Designing a nanobody against ribosomal protein S6

The target is ribosomal protein S6 from Saccharomycetales: MLYEIVGIARAVGKETATKETIEVLKTIGKQIIDNRGVVRDIKSWGIRPLPKIMKKHGDSYLYGSFFYLKFDASPGVQSEISRILRVDRRMIRSTVVKLGGESLKNTM

The starting nanobody binder, numbered sequentially like the target: QVQLQESGGGLVQAGGSLRLSCAASGSFIRVLFMGWYRQAPGKQRELVAHSFNDGGTVYADSVKGRFTISRDNAKNTVYLQMNSLKPEDTAVYYCNADAVMSGRKLKEYWGQGTQVTVSS

All structures and binding effects here are model predictions, not experimental findings.

What happens when the binder receives L32F in CDR1, H50S in CDR2 and L106W in CDR3?

Result: A large predicted loss. Originally, L32 rests against target I33, H50 against target I22, and L106 against target K30, while its backbone hydrogen-bonds to K30 and D34. The variant has no reliable pose. Larger rings may crowd the helix, and serine may leave a gap.

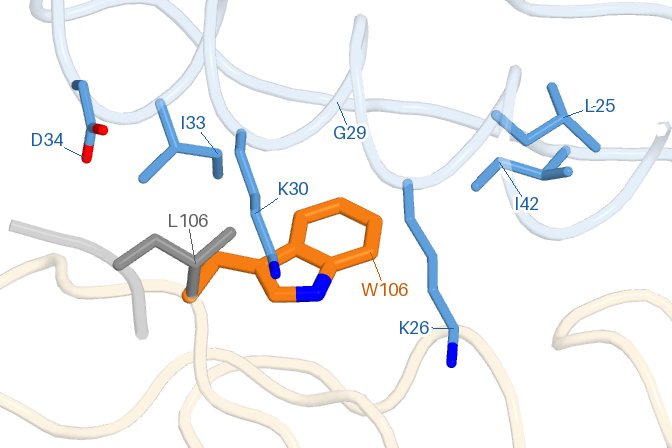
L106W near target K30, I33 and D34, with the old side chain gray, the new one orange and target residues blue. Only one of the repeated predictions is pictured each time, with dashes for its possible hydrogen bonds; the text follows the consensus of the predictions, so the two can differ.

How does the starting design respond to F33H in CDR1 with N53F and G56S in CDR2?

Result: These changes are predicted to diminish binding sharply. F33 lies against target K26 and I42, while N53 and G56 only graze target V39 and I42, respectively. The variant cannot be placed with confidence. Polar histidine may replace phenylalanine poorly, but no change is isolated.

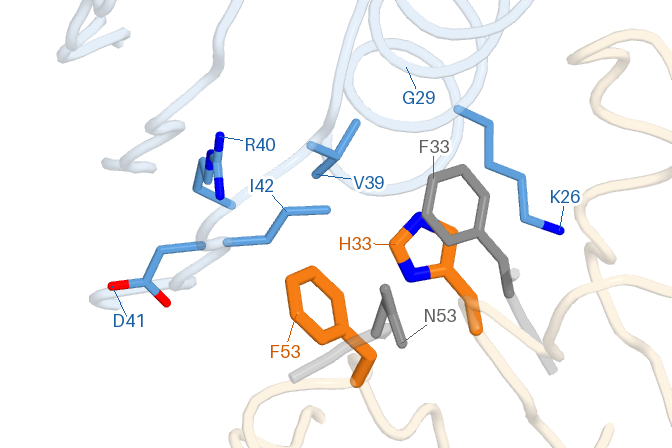
F33H and N53F near target K26, V39 and I42.

What if G56S is paired with F52L, also in CDR2?

Result: A large predicted gain, and this variant becomes the working design. F52 contacts target L25 and I42; leucine keeps both and adds I22 and S44. S56 hydrogen-bonds to the backbone of target S44. A smaller hydrophobic side chain may seat better between helix and strand, though either change could contribute.

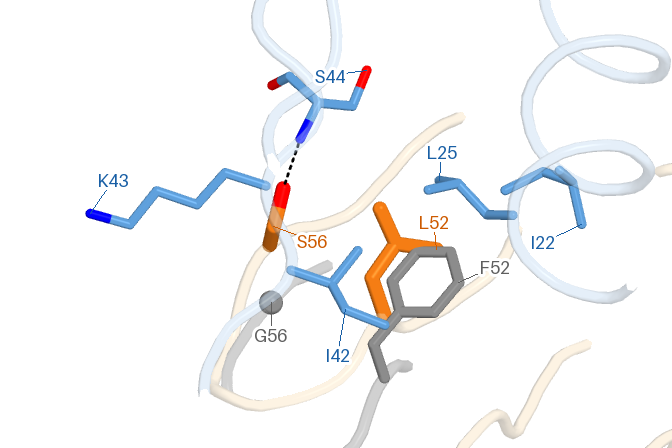
F52L and G56S near target I22, L25, I42 and S44.

How do L32Q, N53I and D98W, one in each CDR, affect the working design?

Result: The predicted loss is large, with no dependable pose. Beforehand, L32 nestles against target I33 and V39, N53 meets target I42, and D98 forms a salt bridge with target K26. Making a hydrophobic contact polar and removing a charge pair could both be costly.

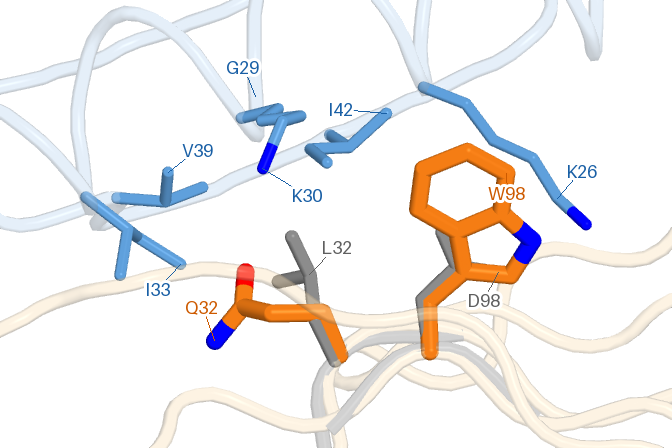
L32Q and D98W overlaid on the earlier pose, near target K26, I33 and V39.

What follows from F33Q in CDR1 with K105H and L106M in CDR3?

Result: Binding is predicted to diminish greatly. In the working design, F33 covers target L25, K26 and I42, K105 touches target D34, and L106 lies on target K30 and I33. The variant's placement is uncertain. Losing the aromatic ring is one plausible cause.

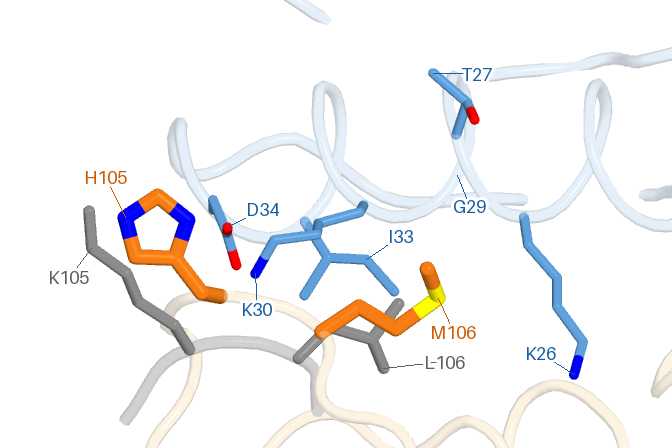
L106M and K105H overlaid on the earlier pose, near target K30, I33 and D34.

What does the charge reversal K107E do in CDR3?

Result: It is predicted to boost binding and is carried forward. K107 has no stable target contact, whereas glutamate forms a salt bridge with target K30. The binder's framework residue D61 also regains the salt bridge to target K14 that it had at the start. Negative charge appears to suit this lysine-rich helix.

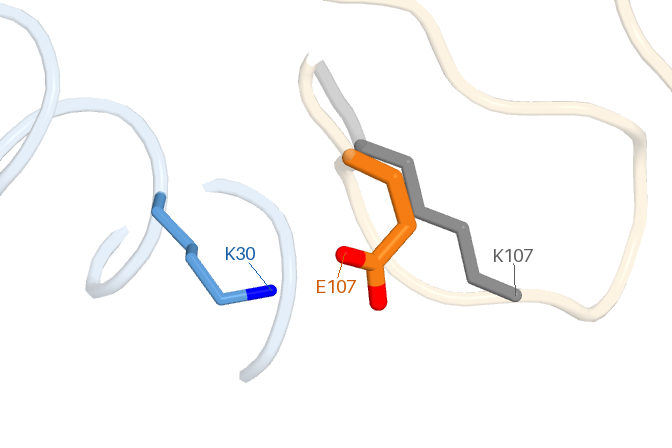
K107E beside target K30.

Does R104N, also in CDR3, make a difference?

Result: Predicted binding is essentially unchanged, and the working design stays. Neither arginine nor asparagine holds a steady contact with the target, which probably explains the indifference.

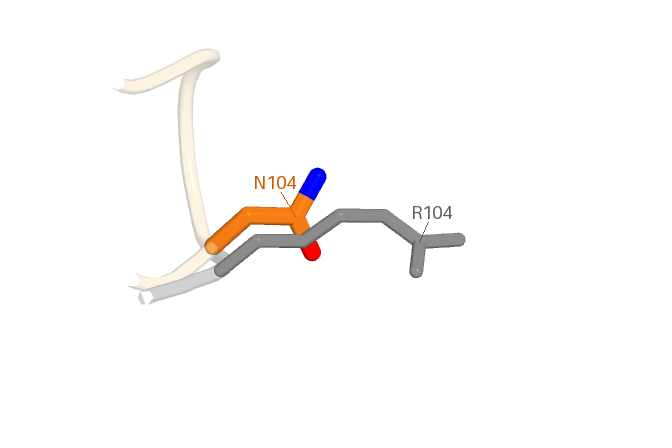
R104N, with no target residue close enough to be drawn.

How does N53L in CDR2 fare with K105R in CDR3?

Result: A predicted loss. N53 only brushes target R40, D41 and I42, while leucine settles against V39, R40 and I42. R105 touches target D34 as lysine does. However, binder L47 loses target I22 and binder L52 loses target L25, so the new packing may come at a price elsewhere.

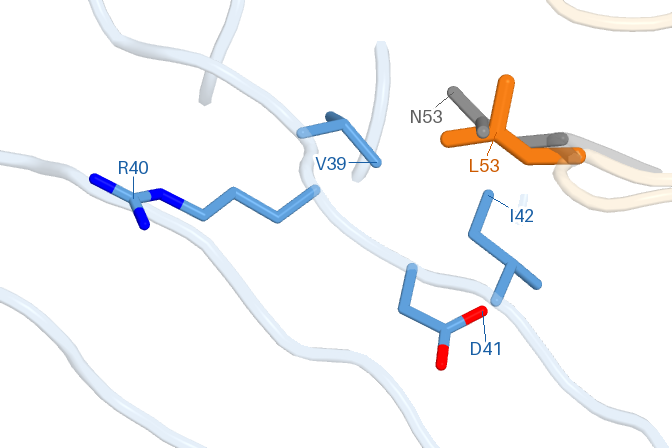
N53L near target V39, R40, D41 and I42.

And what does N53L do alone?

Result: It gives a large predicted loss. Leucine again meets target V39, R40 and I42, and binder L52 again parts from target L25. The contacts do not explain the size of the drop, but added packing evidently need not improve a prediction.

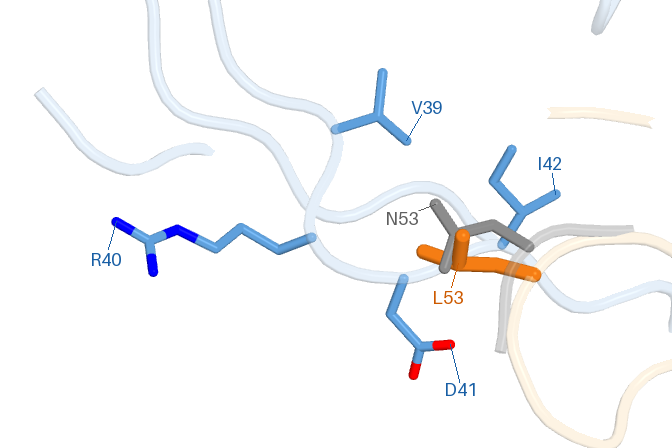
N53L alone, near target V39, R40, D41 and I42.

What comes of L52H and S56Q in CDR2?

Result: The pair is predicted to diminish binding severely, and no trustworthy pose emerges. In the working design, L52 sits on target L25 and I42, and S56 against target K43. Histidine may be too polar for that hydrophobic patch, or glutamine too long beside the strand.

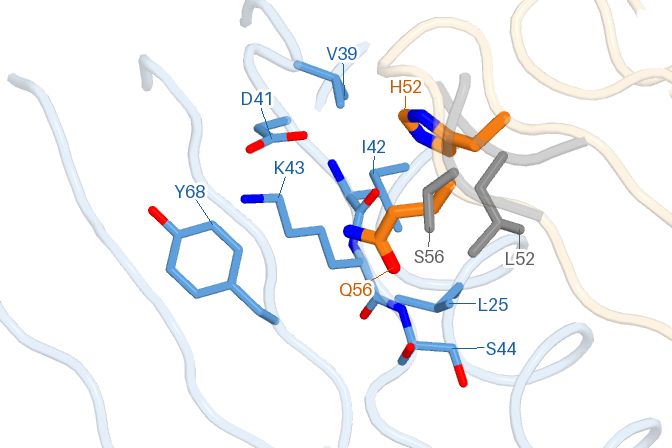
L52H and S56Q overlaid on the earlier pose, near target L25, I42 and K43.

What about S56L and Y59H in CDR2 with E108W in CDR3?

Result: A large predicted loss, with the variant's position unresolved. Before the changes, S56 contacts target K43, Y59 skims target T18, and E108 forms a salt bridge with target K26. Tryptophan cannot keep that bridge and leucine lacks serine's hydroxyl, so either may matter.

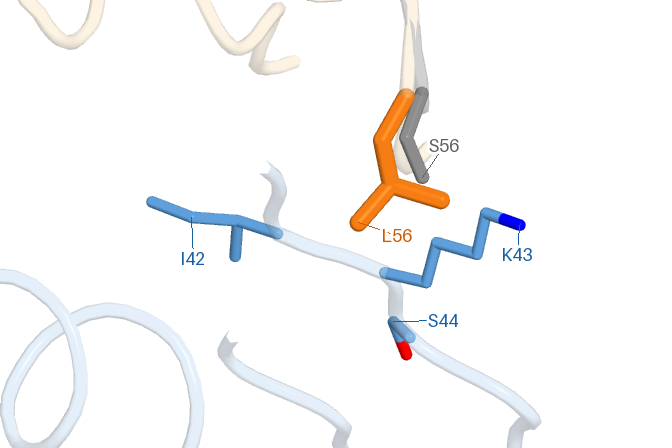
S56L overlaid on the earlier pose, near target I42, K43 and S44.

What happens if L52F restores the original residue while S56 stays?

Result: The reversal is predicted to diminish binding greatly. Phenylalanine keeps leucine's contacts with target L25 and I42 and adds I22, but binder F33 loses target L25. The ring may crowd its neighbor. This single change shows that leucine is favored here and suggests it contributed to the earlier gain.

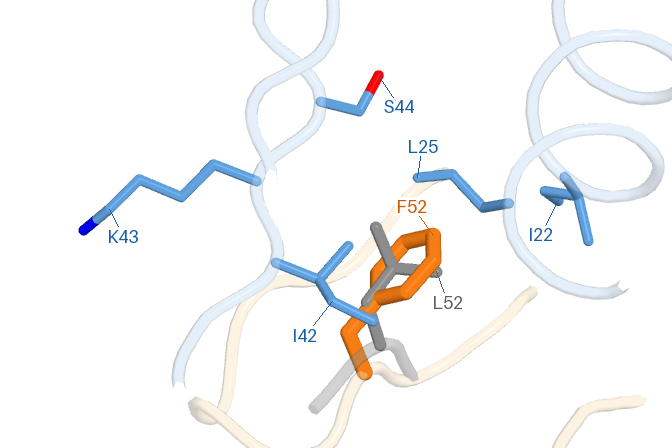
L52F near target I22, L25 and I42.

How do Y59T in CDR2 and L106F in CDR3 perform together?

Result: They bring a large predicted loss and no credible pose. Y59 has only a glancing contact with target T18, whereas L106 lies on target K30 and I33 and makes backbone hydrogen bonds to K30 and D34. A rigid ring may disturb that arrangement, although Y59T could also be responsible.

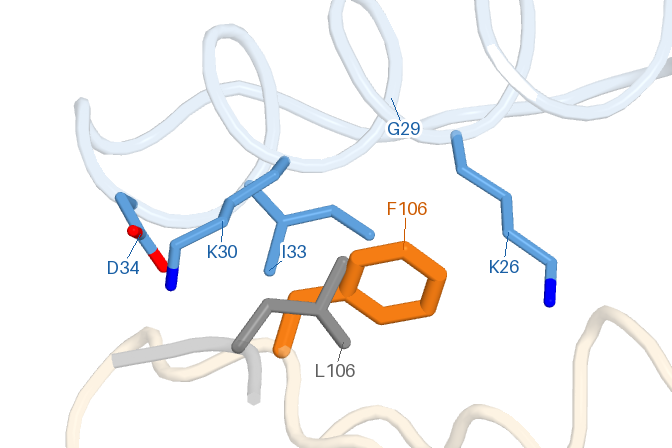
L106F near target K30, I33 and D34.

What is the effect of R30F in CDR1, D54N in CDR2 and L106M in CDR3?

Result: There is little predicted change, and none of the three is kept. Binder F30, like arginine, merely grazes target I33. N54 hydrogen-bonds to target D41, where aspartate has no steady contact. M106 preserves leucine's contacts and adds target G29. Offsetting losses are possible, since binder L47, L52 and D61 give up contacts with target I22, L25 and K14, respectively.

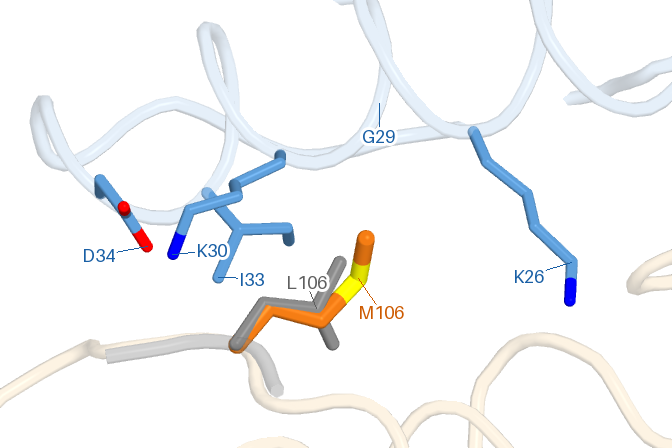
L106M near target G29, K30, I33 and D34.

What does L106H do on its own?

Result: The predicted loss is large, and the variant cannot be reliably positioned. Histidine replaces the leucine lying on target K30 and I33. Every variant with a ring here fares badly, while methionine can be tolerated, suggesting a need for a flexible, nonpolar side chain.

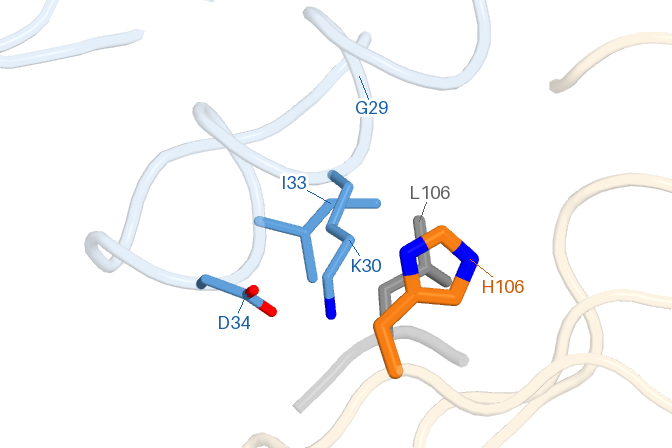
L106H near target K30, I33 and D34.

How does V58S in CDR2 affect the design?

Result: It is predicted to diminish binding sharply, leaving no convincing pose. Valine rests against target T18 and I22. Smaller, polar serine probably cannot supply the same hydrophobic cover.

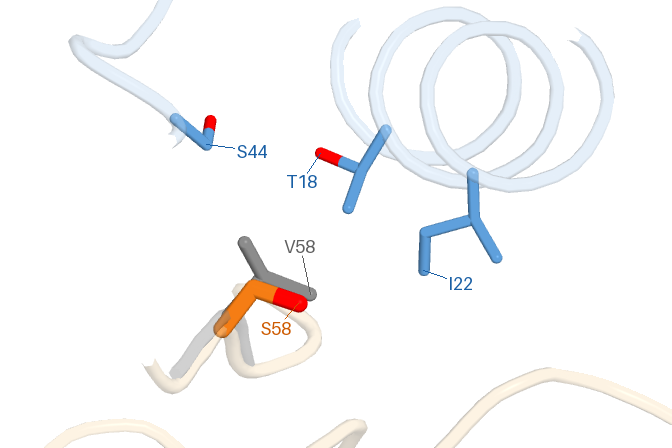
V58S overlaid on the earlier pose, near target T18 and I22.

What happens when N53L is combined with M34W in CDR1 and D54G in CDR2?

Result: A predicted gain, and all three changes are kept. L53 lies against target V39, R40 and I42, and now also forms a backbone-to-backbone hydrogen bond with I42. G54 just brushes target D41, and binder position 34 has no steady contact before or after.

Elsewhere, binder R30 hydrogen-bonds to the backbone of target V39, binder L32 reaches target I42, and the backbone of binder S62 bonds to target E15. The L52 contact with target L25 and the E107 bridge to target K30 are lost. Since N53L alone is unfavorable, its partners matter: glycine may let the loop align with the strand, or tryptophan may act indirectly.

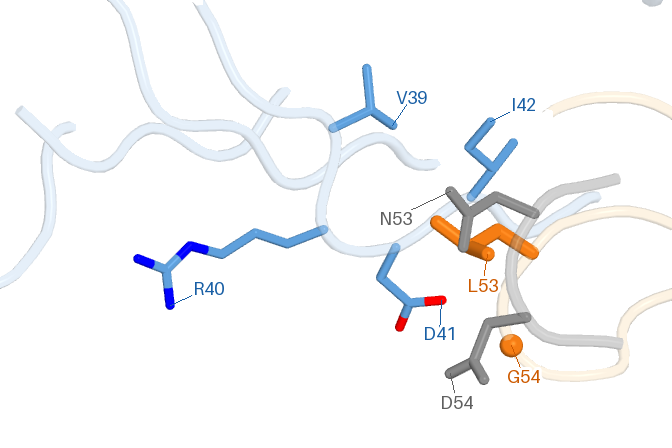
N53L and D54G near target V39, R40, D41 and I42.

This variant is the best overall, a large predicted gain over the start, with a confidently modelled interface. It carries M34W, F52L, N53L, D54G, G56S and K107E.

Its sequence is: QVQLQESGGGLVQAGGSLRLSCAASGSFIRVLFWGWYRQAPGKQRELVAHSLLGGSTVYADSVKGRFTISRDNAKNTVYLQMNSLKPEDTAVYYCNADAVMSGRKLEEYWGQGTQVTVSS

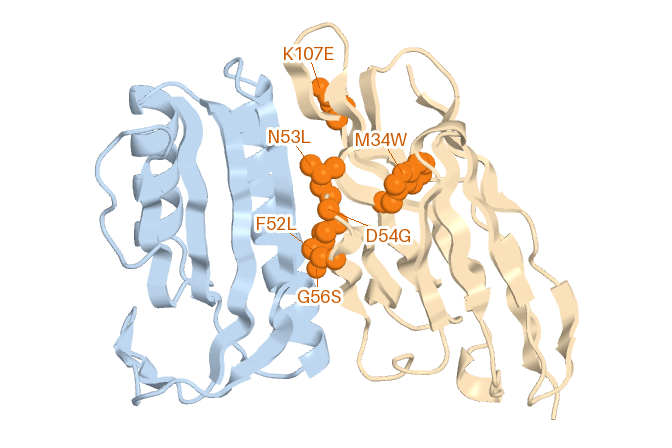
The whole complex, with the target pale blue, the binder pale orange and side chains that differ from the start as orange spheres.

The predictions favor nonpolar cover over the target's helix and neighboring strand. Binder L47 and V58 meet target T18 and I22, binder F33 and L52 meet target I42, and binder L106 meets target K30 and I33. Single changes argue most clearly for leucine over phenylalanine at 52, valine over serine at 58 and leucine over histidine at 106.

Along the strand, the favored design has a small serine at binder 56 bonding to target S44, and leucine at 53 only in company with W34 and G54. The target's lysines appear to suit acidic partners: binder D98 and E108 for K26, and D61 for K14. Glutamate is also favored over lysine at binder 107, although its bridge does not persist.

The predictions discourage polar replacements in the hydrophobic patches and rings at binder 52 or 106. Variants that remove the acids facing target K26 also fare poorly, though those changes are never tested alone.